Interviewer: The target is the ferredoxin subunit of bacterial bifunctional 3-phenylpropionate/cinnamic acid dioxygenase: MSYRVGPADQLPEGEALLVEAKDSGAIEDIAVFHAEDGNFYALQDECTHEVASLSEGWIDGCEVECPLHSSSFDLRTGKVLCMPATKDARTYKVSVVDGNLELDI

The starting binder is a nanobody, numbered sequentially along its chain: QVQLVESGGGLVQAGGSLRLSCAASGILIRYYSLAWYRQDPGKQRALVARINRLDMTKYDDSVKGRFTISRDNAKNTVHLQMNSLKPEDTAVYYCNAFNKRLLENYWGQGTQVTVSS

Predicted structure:
Amino acid sequence: MSYRVGPADQLPEGEALLVEAKDSGAIEDIAVFHAEDGNFYALQDECTHEVASLSEGWIDGCEVECPLHSSSFDLRTGKVLCMPATKDARTYKVSVVDGNLELDI
Amino acid sequence: QVQLVESGGGLVQAGGSLRLSCAASGILIRYYSLAWYRQDPGKQRALVARINRLDMTKYDDSVKGRFTISRDNAKNTVHLQMNSLKPEDTAVYYCNAFNKRLLENYWGQGTQVTVSS
């Protein structure tokens, strides 16, 4: 199932967008990132260590740091990169179709 | 109607300082990620400094230690303190506000900064 998020050119490089489950129909909130490599990636929004939003996190290259702790995740794979988080974040496919971000949910 | 209005640009000698201001109306900046971008003739806008809703900041390497971004939620303004200016800092500077919940992205009209050698 594909969910159209919005125009890709409205998400600045180095920023993230929160896609709420109530709008998308997904099982959870999803963070969509415009990484510094120029590509888009999507992870579950909730950090796997504790209640914190990854869309509020700090993007550095292709990594995101959780806003409450120094836990970080690889945006491409969802893999946890440093403690205190120990579990990988769920990934979602995101693509640009006719200039719009689309999530595969 | 959302507006971002930059001020504080102008002509300054190398080594001098400027303070850019951006006044917002139609939004409350406390809910936005705020940034300053620059644009050189014939080039795309490039990030200079960003401050998110949690007051975390990020700077382009060329301006670290010289520029400081700050926000005043009570006055609904964002600022860029530009110290130790160099001729290569010459550009049009734009204020930007981004809402990550609504995919709203607003831009000011820009203010010219010119640094003479």

Designer: Every structure and binding outcome here is computed rather than measured.

Interviewer: Should the binder swap L103R make it bind worse than the baseline, our starting sequence?

Designer: Yes, far worse, by prediction. In CDR3, L103 rests against target G6, P7, Q10, L11 and L17. With arginine, no reliable binding arrangement emerges, probably because this largely nonpolar patch accommodates a charge poorly.

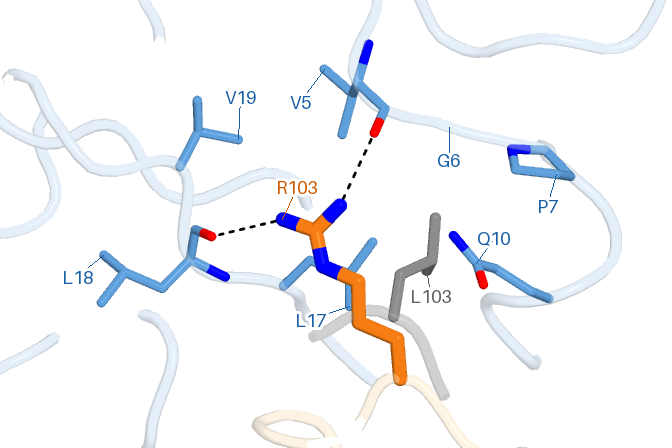
L103R beside target G6, P7, Q10 and L17, with the old side chain gray, the new one orange and target residues blue. Each close-up shows one of several predicted models, with close polar atoms joined by dashes; some don't hold up in repeat predictions, and the text doesn't count them.

Interviewer: Is binding impaired by R101V?

Designer: Yes, it is predicted to be impaired. R101 in CDR3 lies against target L18 and forms a salt bridge with E20. Valine keeps the L18 contact but cannot pair with the acid. That loss seems to outweigh a new contact between binder M56 and target P67.

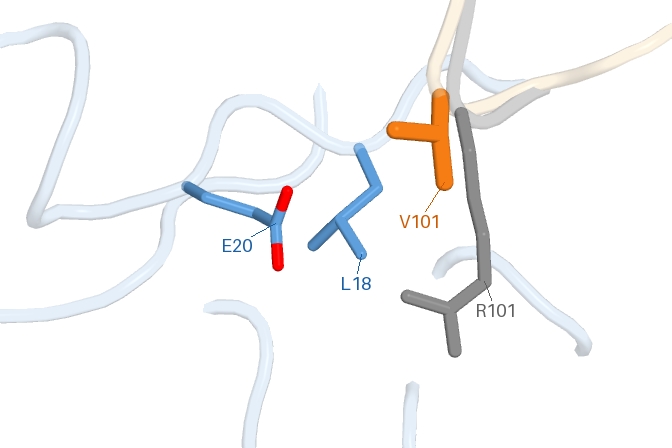
R101V with target L18 and E20.

Interviewer: Would D55L disrupt binding?

Designer: No, predicted binding looks undisturbed. Neither aspartate nor leucine makes a lasting target contact from this CDR2 position, which may explain why such different chemistry matters so little. The baseline keeps D55.

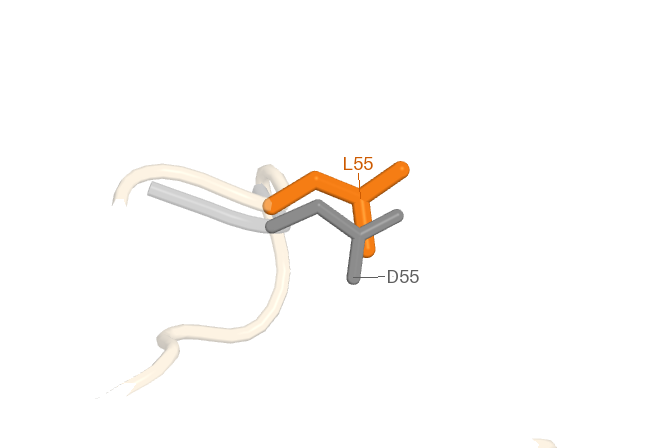
D55L, with no target residue near enough to draw.

Interviewer: Does F98W make the binder less effective?

Designer: Yes, much less effective in the prediction. F98 in CDR3 nestles against target L11, P12 and E15, whereas the tryptophan design has no dependable placement. The larger ring may be too bulky for that space.

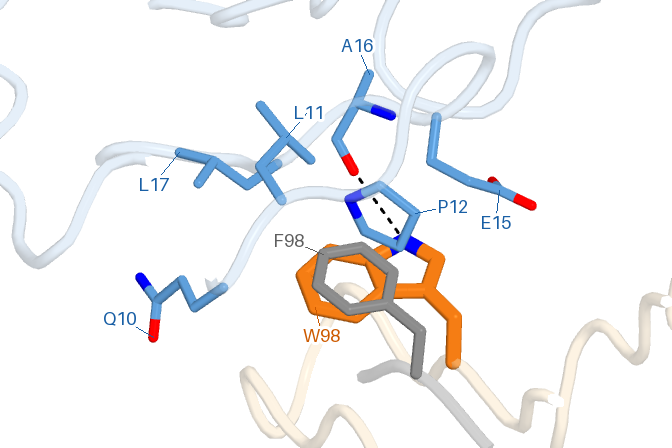
F98W with target L11, P12 and E15.

Interviewer: Should F98V bind worse than the baseline?

Designer: Yes, it is expected to bind far worse, and its position on the target is uncertain. Valine is nonpolar but probably too short to replace the ring against target L11 and P12. Hydrophobicity alone seems insufficient.

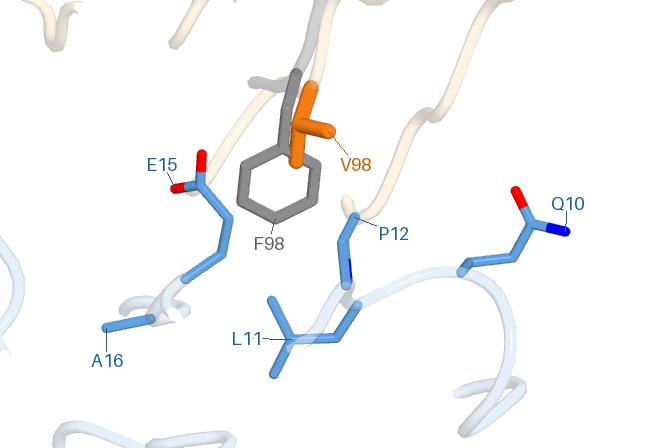
F98V with target L11, P12 and E15.

Interviewer: Does R53Y impair binding?

Designer: Yes, the predicted impairment is large. R53 in CDR2 forms a salt bridge with target E56, and with tyrosine the model cannot settle on a complex. The swap both removes a charge and adds a rigid ring, so this design alone cannot separate those effects.

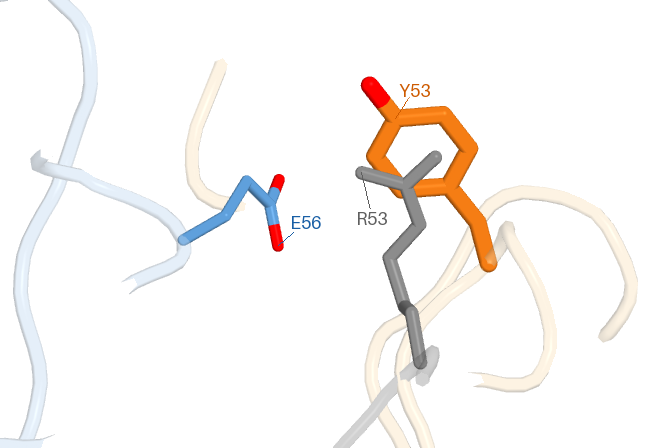
R53Y with target E56.

Interviewer: Would L102M disturb binding?

Designer: No, computed binding is about the same. Leucine and methionine both just graze target L17 from CDR3. Binder R50 gains a hydrogen bond to the backbone of target G14, without apparent benefit, so L102 stays.

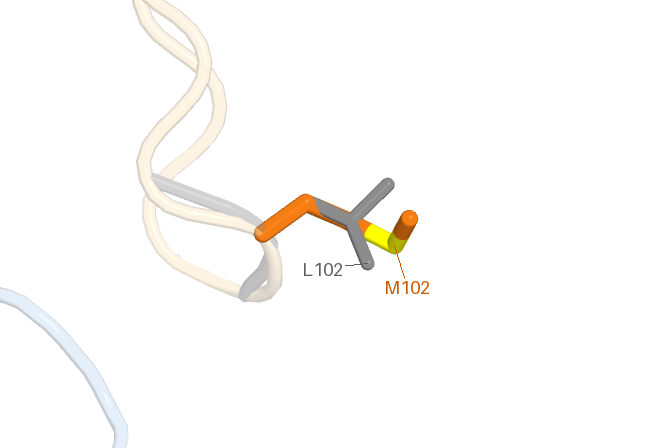
L102M, with no target residue close enough to appear.

Interviewer: Is the binder less effective with F98H?

Designer: Yes, far less, the prediction says, and it offers no trustworthy complex. Histidine is a smaller, more polar ring, likely a poor partner for target L11 and P12. Together with tryptophan and valine, it suggests that this site needs both phenylalanine's shape and its nonpolar surface.

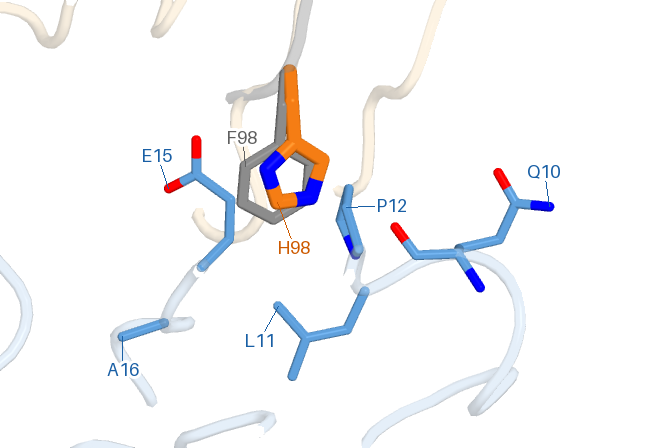
F98H laid onto the earlier design's pose, with target L11, P12 and E15.

Interviewer: Should we expect R50D to bind worse than the baseline?

Designer: Yes, far worse in the model. R50 in CDR2 hydrogen-bonds to the backbone of target E13, lies along G14 and E15, and forms a salt bridge with E15. Aspartate leaves the docking unresolved, plausibly because it lacks arginine's reach and hydrogen-bond donors and carries the opposite charge.

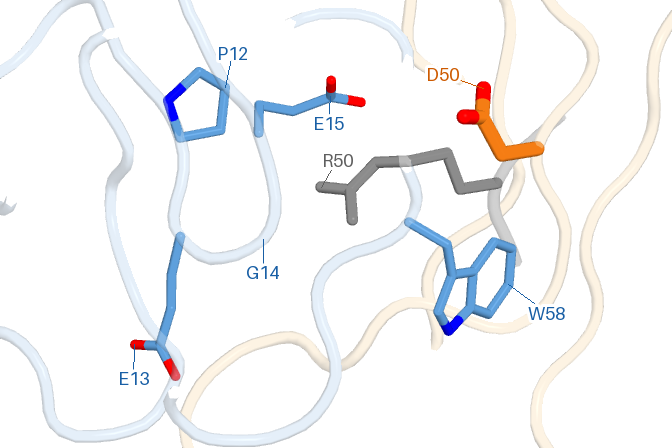
R50D with target E13, G14 and E15.

Interviewer: Is binding impaired by S33E?

Designer: Yes, severely, by prediction. S33 in CDR1 makes a hydrogen bond to target E15. The glutamate design finds no convincing fit, perhaps because a longer, negative side chain crowds and repels the acid that the small hydroxyl suits.

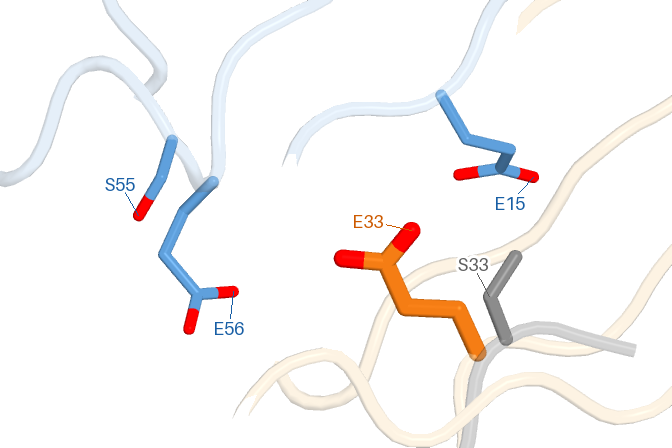
S33E with target E15, S55 and E56.

Interviewer: Would R53S disrupt binding?

Designer: No, it looks undisturbed in the model. Serine replaces the salt bridge to target E56 with a hydrogen bond, and binder K100 also loses its salt bridge to E56. A positive charge at binder position 53 thus appears dispensable, so tyrosine's problem may be its bulk. The baseline retains R53.

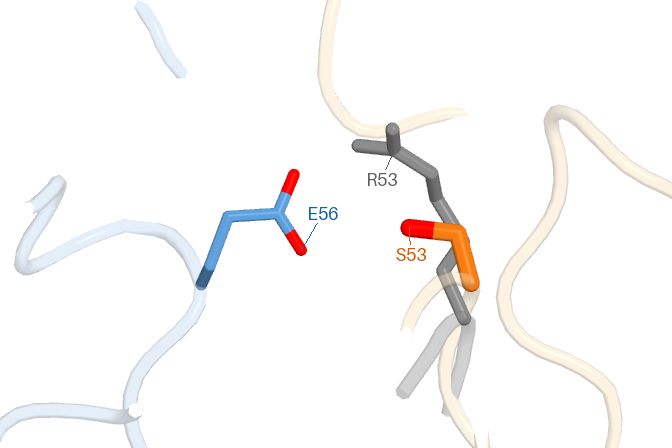
R53S with target E56.

Interviewer: Does R50A leave the binder less effective?

Designer: Yes, predicted binding falls sharply, with no reliable placement. Alanine introduces no repelling charge, yet it fares badly just as aspartate does. I infer that arginine's own contacts with target E13, G14 and E15 are needed.

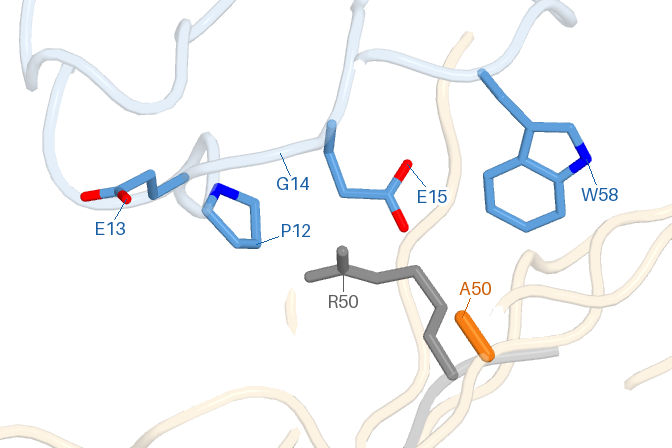
R50A with target E13, G14 and E15.

Interviewer: Should L103F bind worse than the baseline?

Designer: No, it is predicted to bind better. Phenylalanine keeps leucine's contacts with target G6, P7, Q10, L11 and L17 and also reaches V5. The broad ring seems to cover this patch more fully, even though binder K100 loses its salt bridge to target E56. This design becomes the baseline.

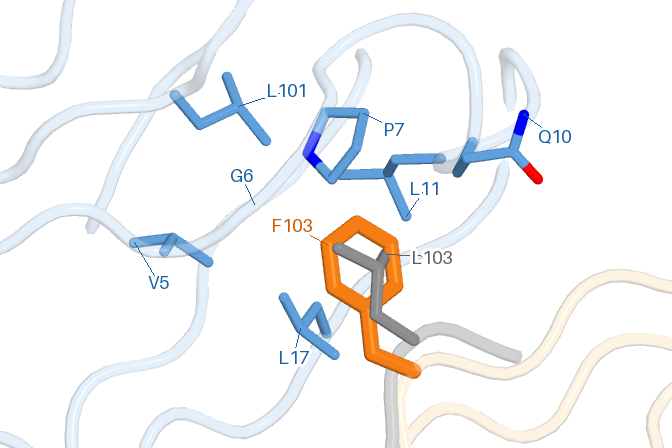
L103F with target V5, P7, L11 and L17.

Interviewer: Does adding M56R impair binding?

Designer: Not at all; predicted binding is enhanced. M56 in CDR2 lies against target W58. Arginine preserves that contact and adds a salt bridge with target E65, so its long chain apparently does methionine's job while its tip meets an acid. The baseline is now L103F+M56R.

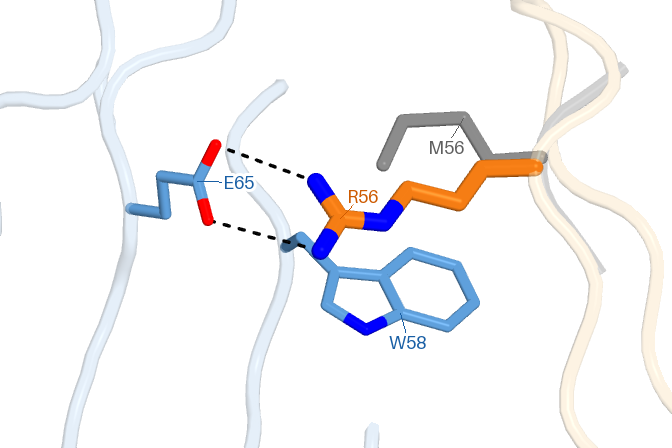
M56R with target W58 and E65.

Interviewer: Would F103I disrupt binding?

Designer: Yes, the modelled disruption is large. Isoleucine still touches target V5 and L17 but loses G6, P7, Q10 and L11. It is the same size as the original leucine, so shape probably matters: branching next to the backbone may keep it from spreading across the patch.

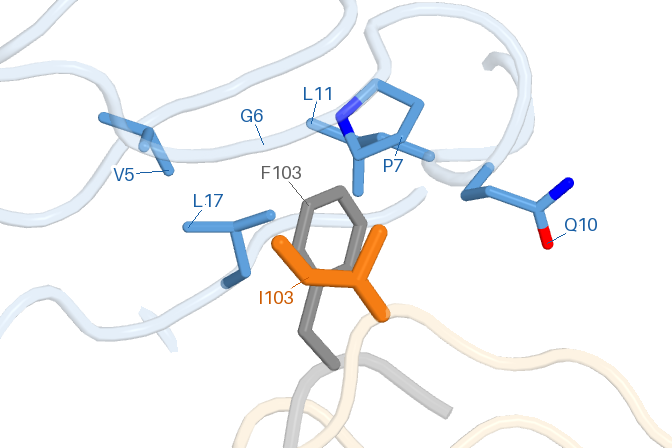
F103I with target V5, G6, P7, Q10, L11 and L17.

Interviewer: Does K100I make the binder less effective?

Designer: Yes, far less effective, as computed. K100 in CDR3 rests on target S55 and E56 and hydrogen-bonds to the backbone of S55. Isoleucine keeps the packing and a backbone-to-backbone hydrogen bond with target L18, and adds contact with A16, but loses the S55 bond. Elsewhere, binder L54 gains contact with target P67, while binder F103 loses target L11. The site seems to want a side chain that can donate hydrogen bonds.

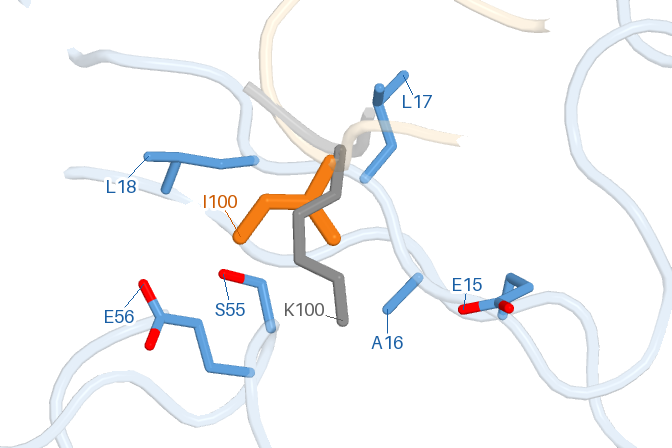
K100I with target A16, L18, S55 and E56.

Interviewer: Should K100R bind worse than the baseline?

Designer: No, it is expected to bind better. Arginine keeps the backbone bond with target L18 and the packing on S55 and E56. It hydrogen-bonds to S55 and forms a salt bridge with E56, which lysine lacks in this baseline. Its wider charged tip probably serves both neighbors at once. We carry L103F+M56R+K100R forward.

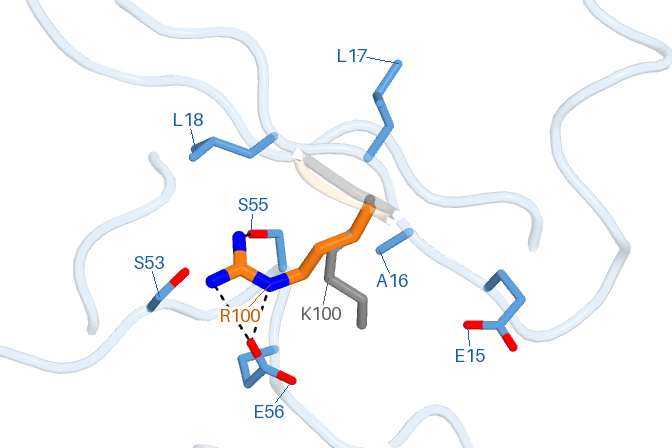
K100R with target L18, S55 and E56.

Interviewer: Is binding impaired by R100F?

Designer: Yes, the prediction is for weaker binding. Phenylalanine lies against target L18, S55 and E56 and retains the backbone bond, but gives up the S55 hydrogen bond and E56 salt bridge. As with isoleucine, nonpolar contact apparently cannot replace those polar interactions.

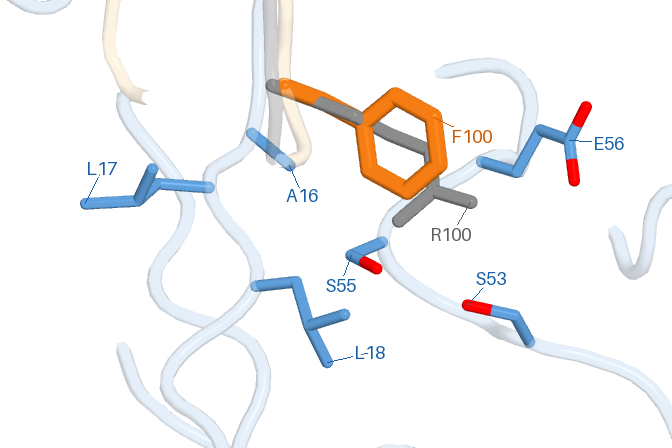
R100F with target L18, S55 and E56.

Interviewer: Would N52E disrupt binding?

Designer: Yes, it is predicted to disrupt it badly. In the baseline, N52 in CDR2 sits against target W58; with glutamate, no credible complex emerges. Repulsion from nearby target E56 is a possible cause, though the contacts do not establish it.

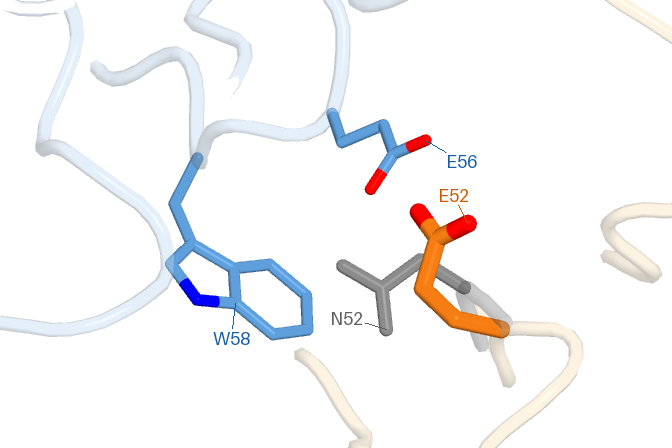
N52E with target E56 and W58.

Interviewer: Which design is best overall?

Designer: L103F+M56R+K100R, predicted to bind far better than the start and to form a confidently modelled interface. Its sequence is: QVQLVESGGGLVQAGGSLRLSCAASGILIRYYSLAWYRQDPGKQRALVARINRLDRTKYDDSVKGRFTISRDNAKNTVHLQMNSLKPEDTAVYYCNAFNRRLFENYWGQGTQVTVSS

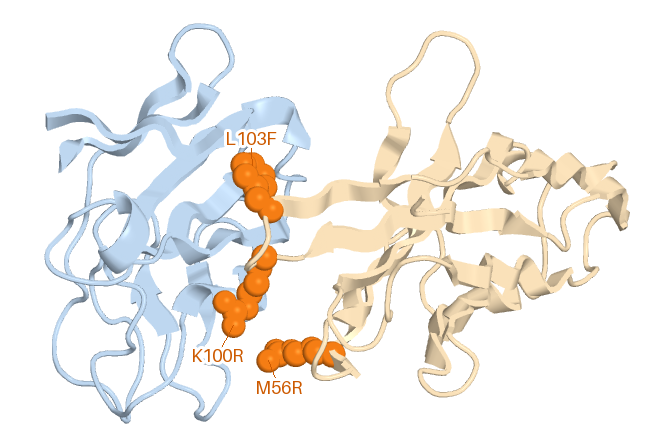
The whole final complex, with the target pale blue, the binder pale orange and the side chains that differ from the start as orange spheres.

Interviewer: What does this target want from a binder?

Designer: The predictions favor well-fitted nonpolar rings alongside positive charges that reach the target's acids. Binder F98 suits target L11 and P12, and binder F103 covers the patch around target V5, P7 and L17.

Arginine is favored at binder position 50 for target E15, at 56 for W58 and E65, at 100 for S55 and E56, and at 101 for E20. Binder S33 supplies a small hydrogen-bonding partner for target E15, and binder N52 a neutral neighbor for target W58. Binder K58 also touches that tryptophan and pairs with target E36 and D60, though no swap tests it.

Binder position 53 accepts arginine or serine, and 55 and 102 tolerate the swaps tried. The predictions argue against acids at binder positions 33, 50 and 52, alanine at 50, tyrosine at 53, nonpolar replacements at 100 and 101, arginine or isoleucine at 103, and every replacement tried for F98.